Interviewer: The target is a bacterial DUF1499 domain-containing protein, with this sequence: MSSEQLGVKQGKLAPCPDKPNCVSSQSTSEKNGMEPISYNGTAEDALTKLKSILTNRDRTKVVEADTHYIRAEETSKLMKFVDDIEFYIDTAGEHIHFRSASRKGYSDFGVNKKRMEEIKEAFEK

The starting minibinder is: GEEEEEELEAEIYELFEQMKGASFRERMRLMRRAMRLIEKSEDPGEVLAELEKLFPDELDEAREHEVAPLFERVLERVERKRAR

Designer: Every structure and binding outcome here is a computed prediction, with no affinity measurement behind it.

Interviewer: Would p.Leu48Tyr be a gain or a loss for binding to the target?

Designer: A predicted loss. Leu48, in the binder's third helix, rests against Phe109 in a target loop. With tyrosine there is no reliable bound pose, perhaps because the larger, polar-tipped ring fits poorly beside that phenylalanine. The starting sequence remains the working design.

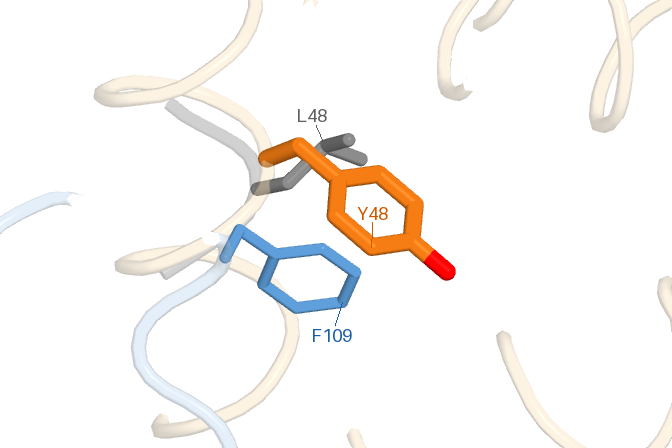
The p.Leu48Tyr variant laid onto the earlier pose beside target Phe109, with the old side chain gray, the new one orange and target residues blue. Only one of the repeated predictions is pictured each time, with dashes for its possible hydrogen bonds; only those that persist from model to model count as bonds in the text.

Interviewer: How would binding shift if the binder took on p.Val78Trp?

Designer: It is predicted to weaken. Val78, in the binder's fourth helix, only grazes target Phe109. Tryptophan offers more hydrophobic surface, but the complex becomes uncertain, suggesting too little room for it. Valine stays.

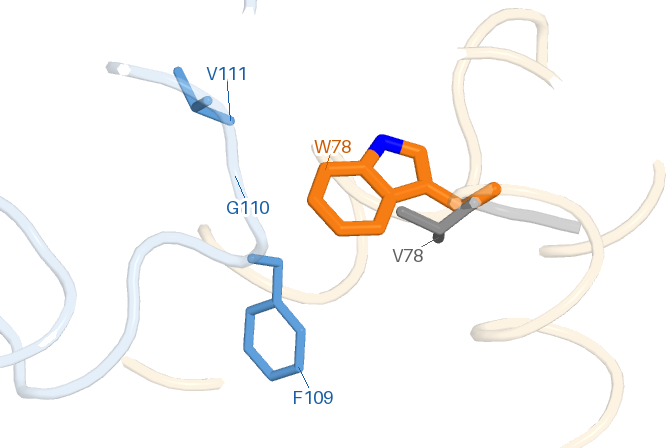
The p.Val78Trp variant laid onto the earlier pose, near target Phe109, Gly110 and Val111.

Interviewer: Should I expect p.Tyr13His to leave binding intact, or change it?

Designer: Expect a change for the worse. Tyr13, in the binder's first helix, lies against target Leu78. The histidine variant finds no convincing placement and is dropped. A smaller, more polar ring may cover that leucine less well.

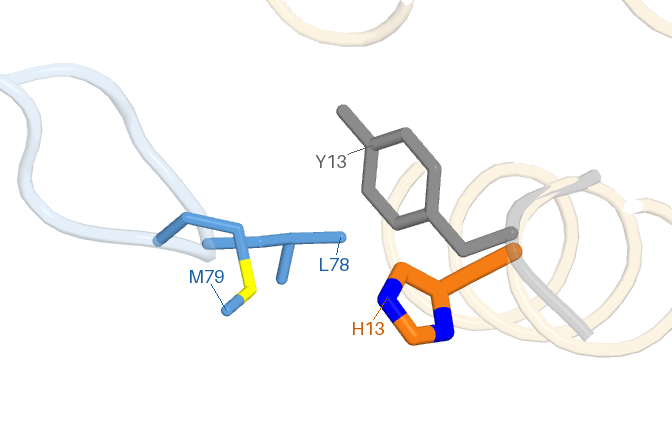
The p.Tyr13His variant laid onto the earlier pose, near target Leu78 and Met79.

Interviewer: And p.Tyr13Met, a gain or a loss?

Designer: A computed loss, again without a dependable pose. Methionine is hydrophobic, so that property alone seems insufficient against target Leu78. The broad, rigid face of a six-membered ring may matter, and tyrosine stays.

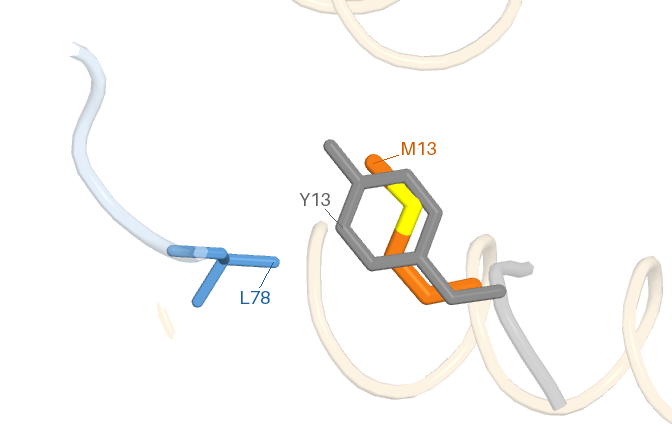
A close-up of p.Tyr13Met with target Leu78.

Interviewer: How would binding shift with p.Leu48Gly/p.Glu52Met?

Designer: The prediction is that it weakens, and neither mutation is kept. Binder Leu48 and Glu52 both touch target Phe109, and Glu52 also lies against target Tyr106 and hydrogen-bonds to its backbone. Glycine removes a hydrophobic side chain, while methionine gives up the carboxylate. The pose becomes unreliable, and either mutation could be responsible.

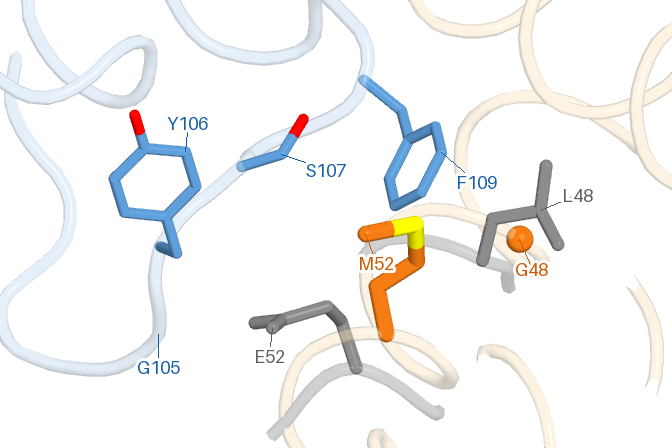
The p.Leu48Gly/p.Glu52Met variant laid onto the earlier pose, near target Gly105, Tyr106, Ser107 and Phe109.

Interviewer: Would p.Lys53Leu leave binding intact?

Designer: No, modelled binding worsens. Lys53, in the binder's third helix, lies against the target's strand residue Phe81 and loop residue Lys104. Leucine yields no trustworthy complex, possibly because its branched shape sits awkwardly there. Lysine stays.

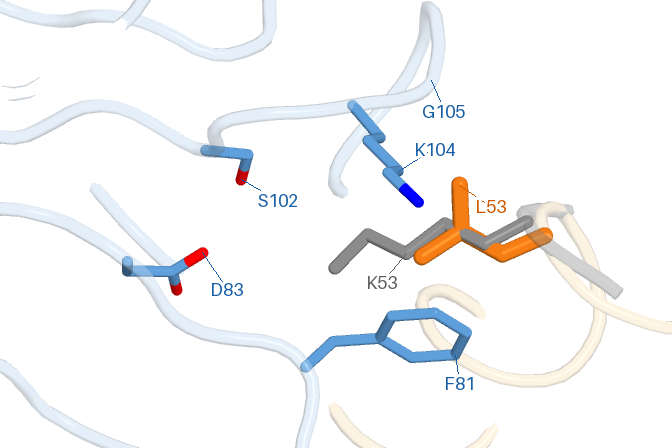
A close-up of p.Lys53Leu with target Phe81, Asp83, Ser102, Lys104 and Gly105.

Interviewer: Would p.Arg82Asn be a gain or a loss?

Designer: A predicted gain. Arg82, near the end of the binder's fourth helix, sits against target Lys114, pairing like charges. Asparagine keeps that contact and adds a hydrogen bond to the backbone of target Phe109. Both the new bond and reduced repulsion plausibly help. This becomes the working design.

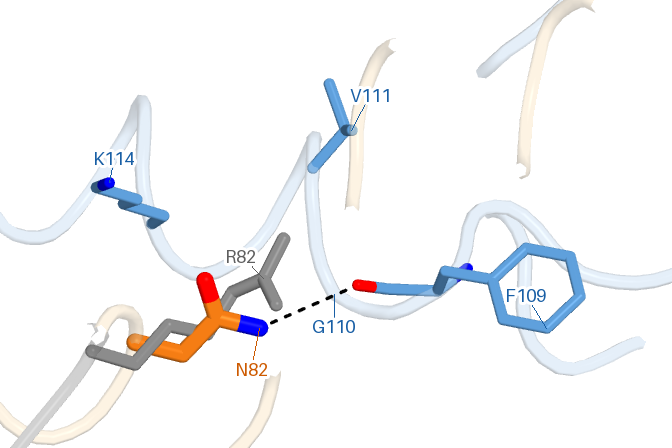
A close-up of p.Arg82Asn with target Phe109, Gly110, Val111 and Lys114.

Interviewer: How would binding respond to p.Glu5Leu?

Designer: It is expected to stay about the same. Position 5, in the binder's first helix, only brushes target Lys77 with either side chain. Elsewhere, binder Arg84 gains a salt bridge to target Glu121, while binder Asn82 loses its packing against target Lys114. The mutation is not kept.

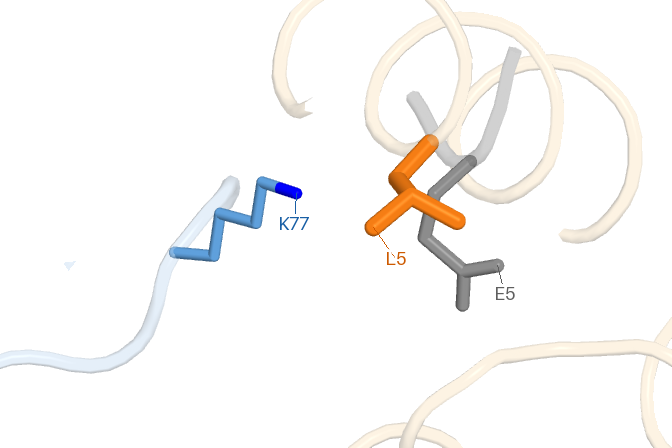
A close-up of p.Glu5Leu with target Lys77.

Interviewer: Should I expect p.Ala49Val to leave binding intact, or change it?

Designer: Expect it to become much worse. Ala49, in the binder's third helix, nestles against target Asp108, and valine leaves no credible pose. I infer that the helix comes too close to this loop to admit a branched side chain. Alanine stays.

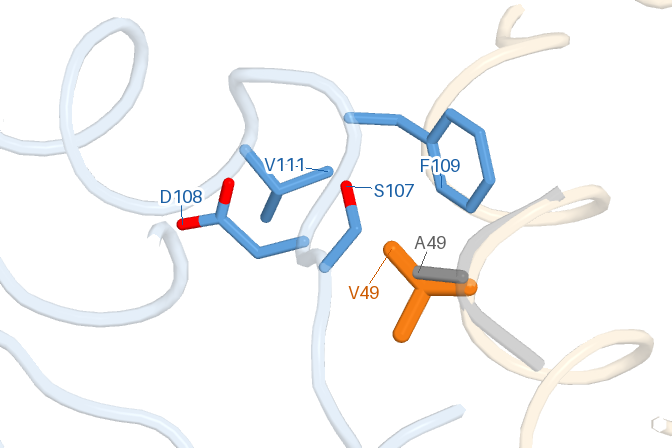
A close-up of p.Ala49Val with target Ser107, Asp108, Phe109 and Val111.

Interviewer: Is p.Lys53Gln/p.Leu54Met a gain or a loss?

Designer: Neither one, by prediction. Binder Gln53 still meets target Phe81 and Lys104, and binder Met54 touches target Met79 and Phe81 as leucine does. Binder Asn82 slips off target Lys114. These flexible replacements seem tolerated together, but the working design is unchanged.

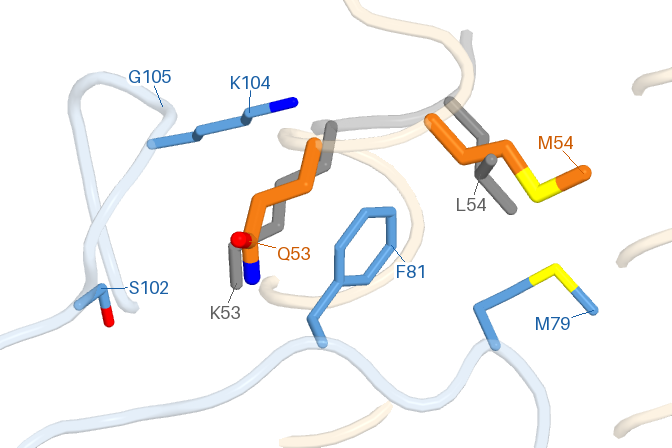
A close-up of p.Lys53Gln/p.Leu54Met with target Met79, Phe81, Ser102, Lys104 and Gly105.

Interviewer: How would binding shift with p.Tyr13Phe?

Designer: It is predicted to strengthen. Binder Tyr13 now touches both Leu78 and Met79 on the target, and phenylalanine does the same, although binder Glu52 loses its packing against target Phe109. Unlike histidine or methionine, it preserves the six-membered ring, and shedding the hydroxyl may suit these oily neighbours. Phe13 joins the working design.

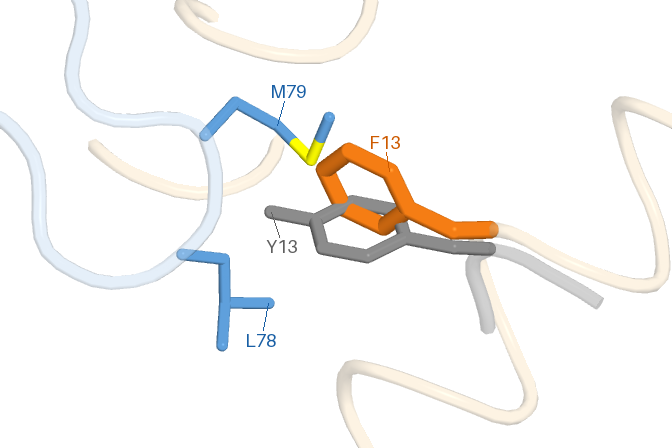
A close-up of p.Tyr13Phe with target Leu78 and Met79.

Interviewer: Does p.Lys53Ala leave binding intact, or change it?

Designer: It changes computed binding for the worse. Alanine still touches target Phe81 but loses target Lys104, which may be the cost in this setting. New contacts from binder Glu46, Glu52 and Arg84 to target Ser76, Tyr106 and Lys114, respectively, apparently do not compensate. The variant is set aside.

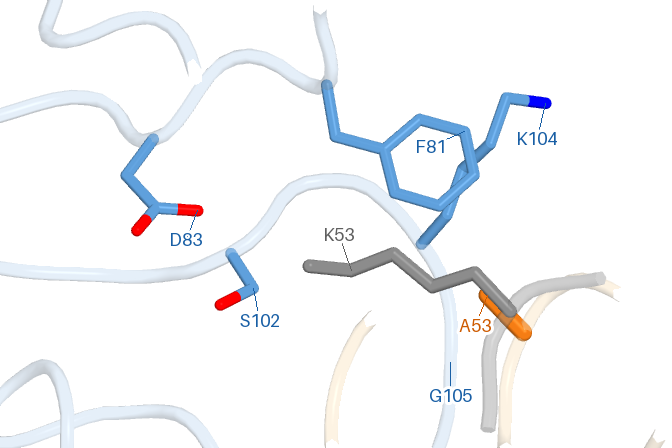
A close-up of p.Lys53Ala with target Phe81, Asp83, Ser102, Lys104 and Gly105.

Interviewer: Would p.Leu75Met be a gain or a loss?

Designer: Neither, in the prediction. Leu75, in the binder's fourth helix, presses against target Phe109, and so does methionine. Similarly sized hydrophobic side chains seem to serve equally well, so leucine stays.

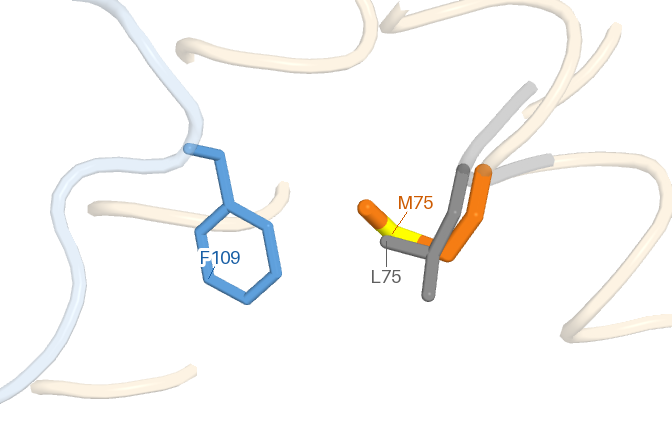
A close-up of p.Leu75Met with target Phe109.

Interviewer: How would binding shift with p.Lys53Arg?

Designer: It is predicted to weaken. Arginine retains the contacts with target Phe81 and Lys104, and adds a salt bridge to target Asp83 and hydrogen bonds to target Ser102 and the Lys104 backbone. Those contacts do not explain the loss, which shows that extra polar bonds need not improve a design. The mutation is dropped.

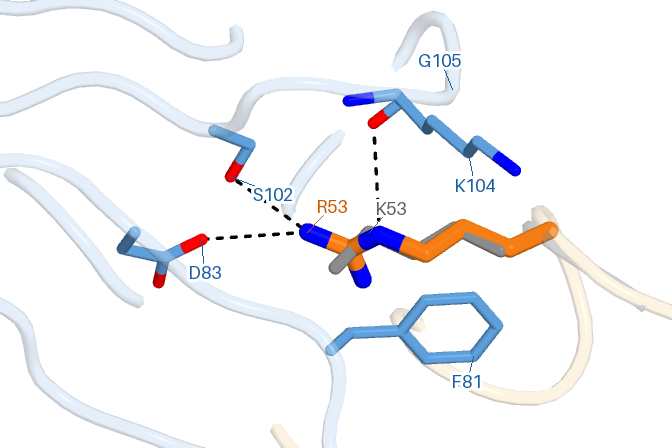
A close-up of p.Lys53Arg with target Phe81, Asp83, Ser102, Lys104 and Gly105.

Interviewer: Should I expect p.Glu52Asp to leave binding intact, or change it?

Designer: Expect a change for the better. In the working design, binder Glu52 only skims the target loop from Gly105 to Phe109. Aspartate hydrogen-bonds to the backbone of target Tyr106 and Ser107. The shorter, less flexible side chain probably holds its carboxylate at a better distance. Asp52 is carried forward.

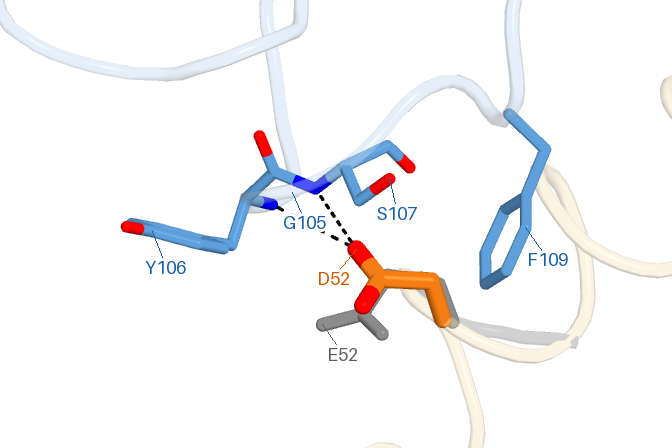
A close-up of p.Glu52Asp with target Gly105, Tyr106, Ser107 and Phe109.

Interviewer: Would p.Gly45Ala/p.Lys53Ala be a gain or a loss?

Designer: A modelled gain, and both enter the working design. Gly45, in the binder's third helix, is hardly in contact with target Asp108, Phe109 and Val111. Alanine sets a methyl group against Phe109 and may also steady the helix. Binder Ala53 this time keeps both target Phe81 and Lys104.

Interviewer: Given the earlier result for p.Lys53Ala, does Ala45 deserve the credit?

Designer: Possibly, but it is never tested alone, and the binder now carries Asp52 as well. The gain belongs to the pair in this background.

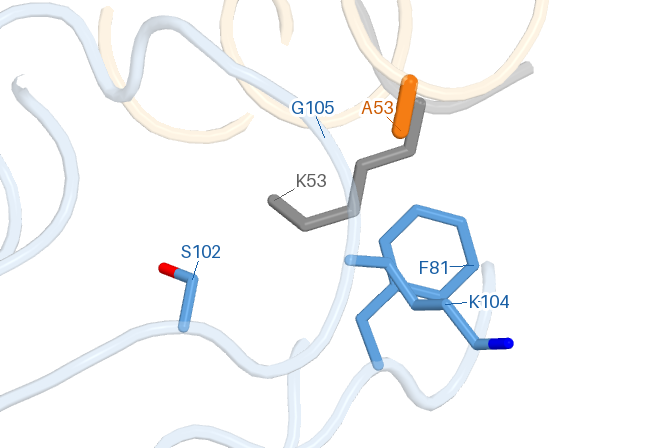
A close-up of p.Lys53Ala with target Phe81, Ser102, Lys104 and Gly105.

Interviewer: How would binding shift with p.Glu46Ala?

Designer: It is predicted to weaken sharply. Glu46, in the binder's third helix, forms a salt bridge with target Arg59, lies against target Ser76 and hydrogen-bonds to the backbone of target Lys77. Alanine loses these, merely grazing target Val111, and the binder shifts position. The carboxylate appears to anchor the pose, so it stays.

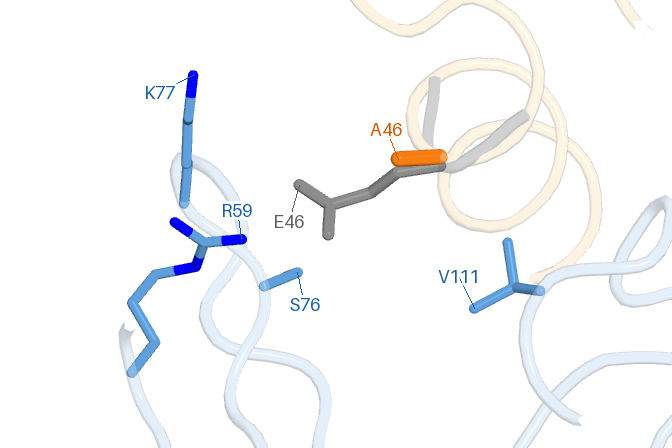
A close-up of p.Glu46Ala with target Arg59, Ser76, Lys77 and Val111.

Interviewer: Would p.Glu46Pro leave binding intact?

Designer: No, computed binding is far worse, with no dependable pose. Like alanine, proline cannot pair with target Arg59, and it may also distort the binder's helix. Glutamate is retained.

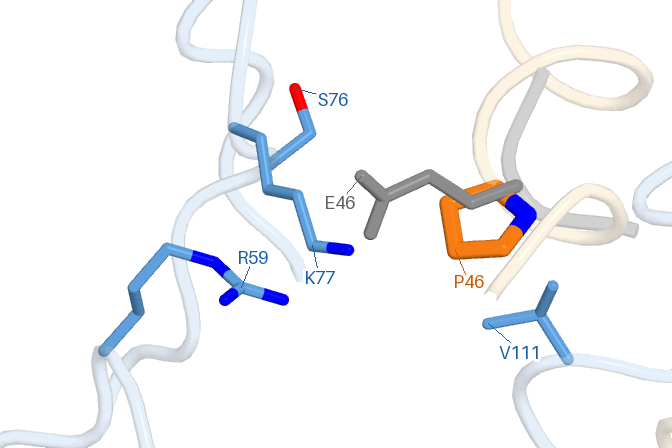
The p.Glu46Pro variant laid onto the earlier pose, near target Arg59, Ser76, Lys77 and Val111.

Interviewer: Is p.Leu54Gly a gain or a loss?

Designer: A predicted gain, and it is kept. Leu54, at the end of the binder's third helix, rests on target Met79 and Phe81, whereas glycine scarcely reaches Phe81. The binder's first helix picks up packing instead: Glu9 against target Lys77, Ile12 against target Leu78 and Phe16 against target Met79. Meanwhile, binder Phe13 loses target Met79, and binder Glu46 loses target Ser76 and Lys77. Removing the bulk may let the first helix settle against that stretch of the target.

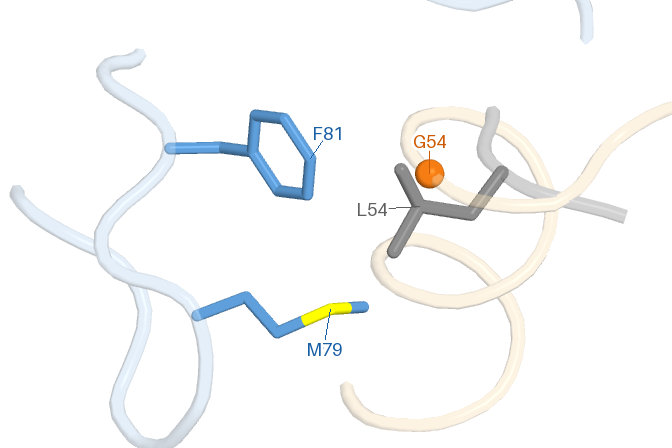
A close-up of p.Leu54Gly with target Met79 and Phe81.

Interviewer: Which design comes out best overall?

Designer: That one, carrying p.Tyr13Phe/p.Gly45Ala/p.Glu52Asp/p.Lys53Ala/p.Leu54Gly/p.Arg82Asn. It is predicted to bind far better than the start, with a confidently modelled interface. Its sequence is: GEEEEEELEAEIFELFEQMKGASFRERMRLMRRAMRLIEKSEDPAEVLAELDAGFPDELDEAREHEVAPLFERVLERVERKNAR

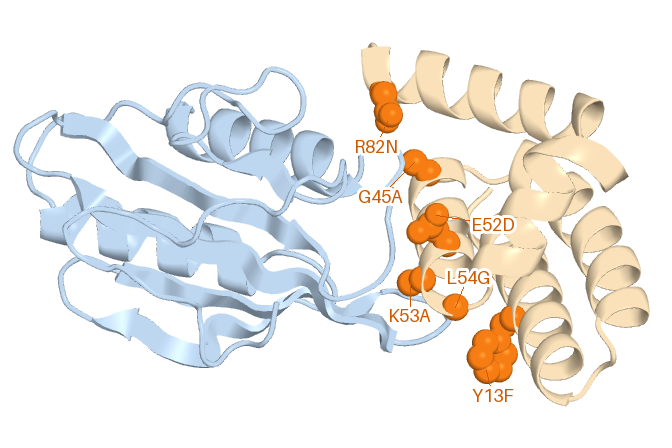
The whole final complex, with the target pale blue, the binder pale orange and side chains that differ from the start shown as orange spheres.

Interviewer: What does this target want from a binder?

Designer: The predictions favor a close hydrophobic fit around target Phe109, supplied by binder Ala45, Leu48, Leu59, Phe71 and Leu75, with methionine tolerated at 75. Target Leu78 and Met79 form another hydrophobic patch, covered by binder Ile12, Phe13, Phe16 and Phe55. Phenylalanine is the best residue tried at 13.

They also favor well-placed polar groups. Binder Glu46 pairs with target Arg59, and binder Glu9 with target Lys77. Binder Glu50 hydrogen-bonds to target Ser76 and the backbone of Leu78 and Met79, though neither Glu9 nor Glu50 is tested by mutation. The short side chains of binder Asp52 and Asn82 bond to the target backbone at Tyr106, Ser107 and Phe109.

Along the binder's third helix, small residues do well: alanine at 49, glycine at 54 and, in the company of Ala45 and Asp52, alanine at 53. The predictions argue against tyrosine at 48, tryptophan at 78, histidine or methionine at 13, and leucine or arginine at 53. Above all, they disfavor crowding position 49 or removing the acid at 46.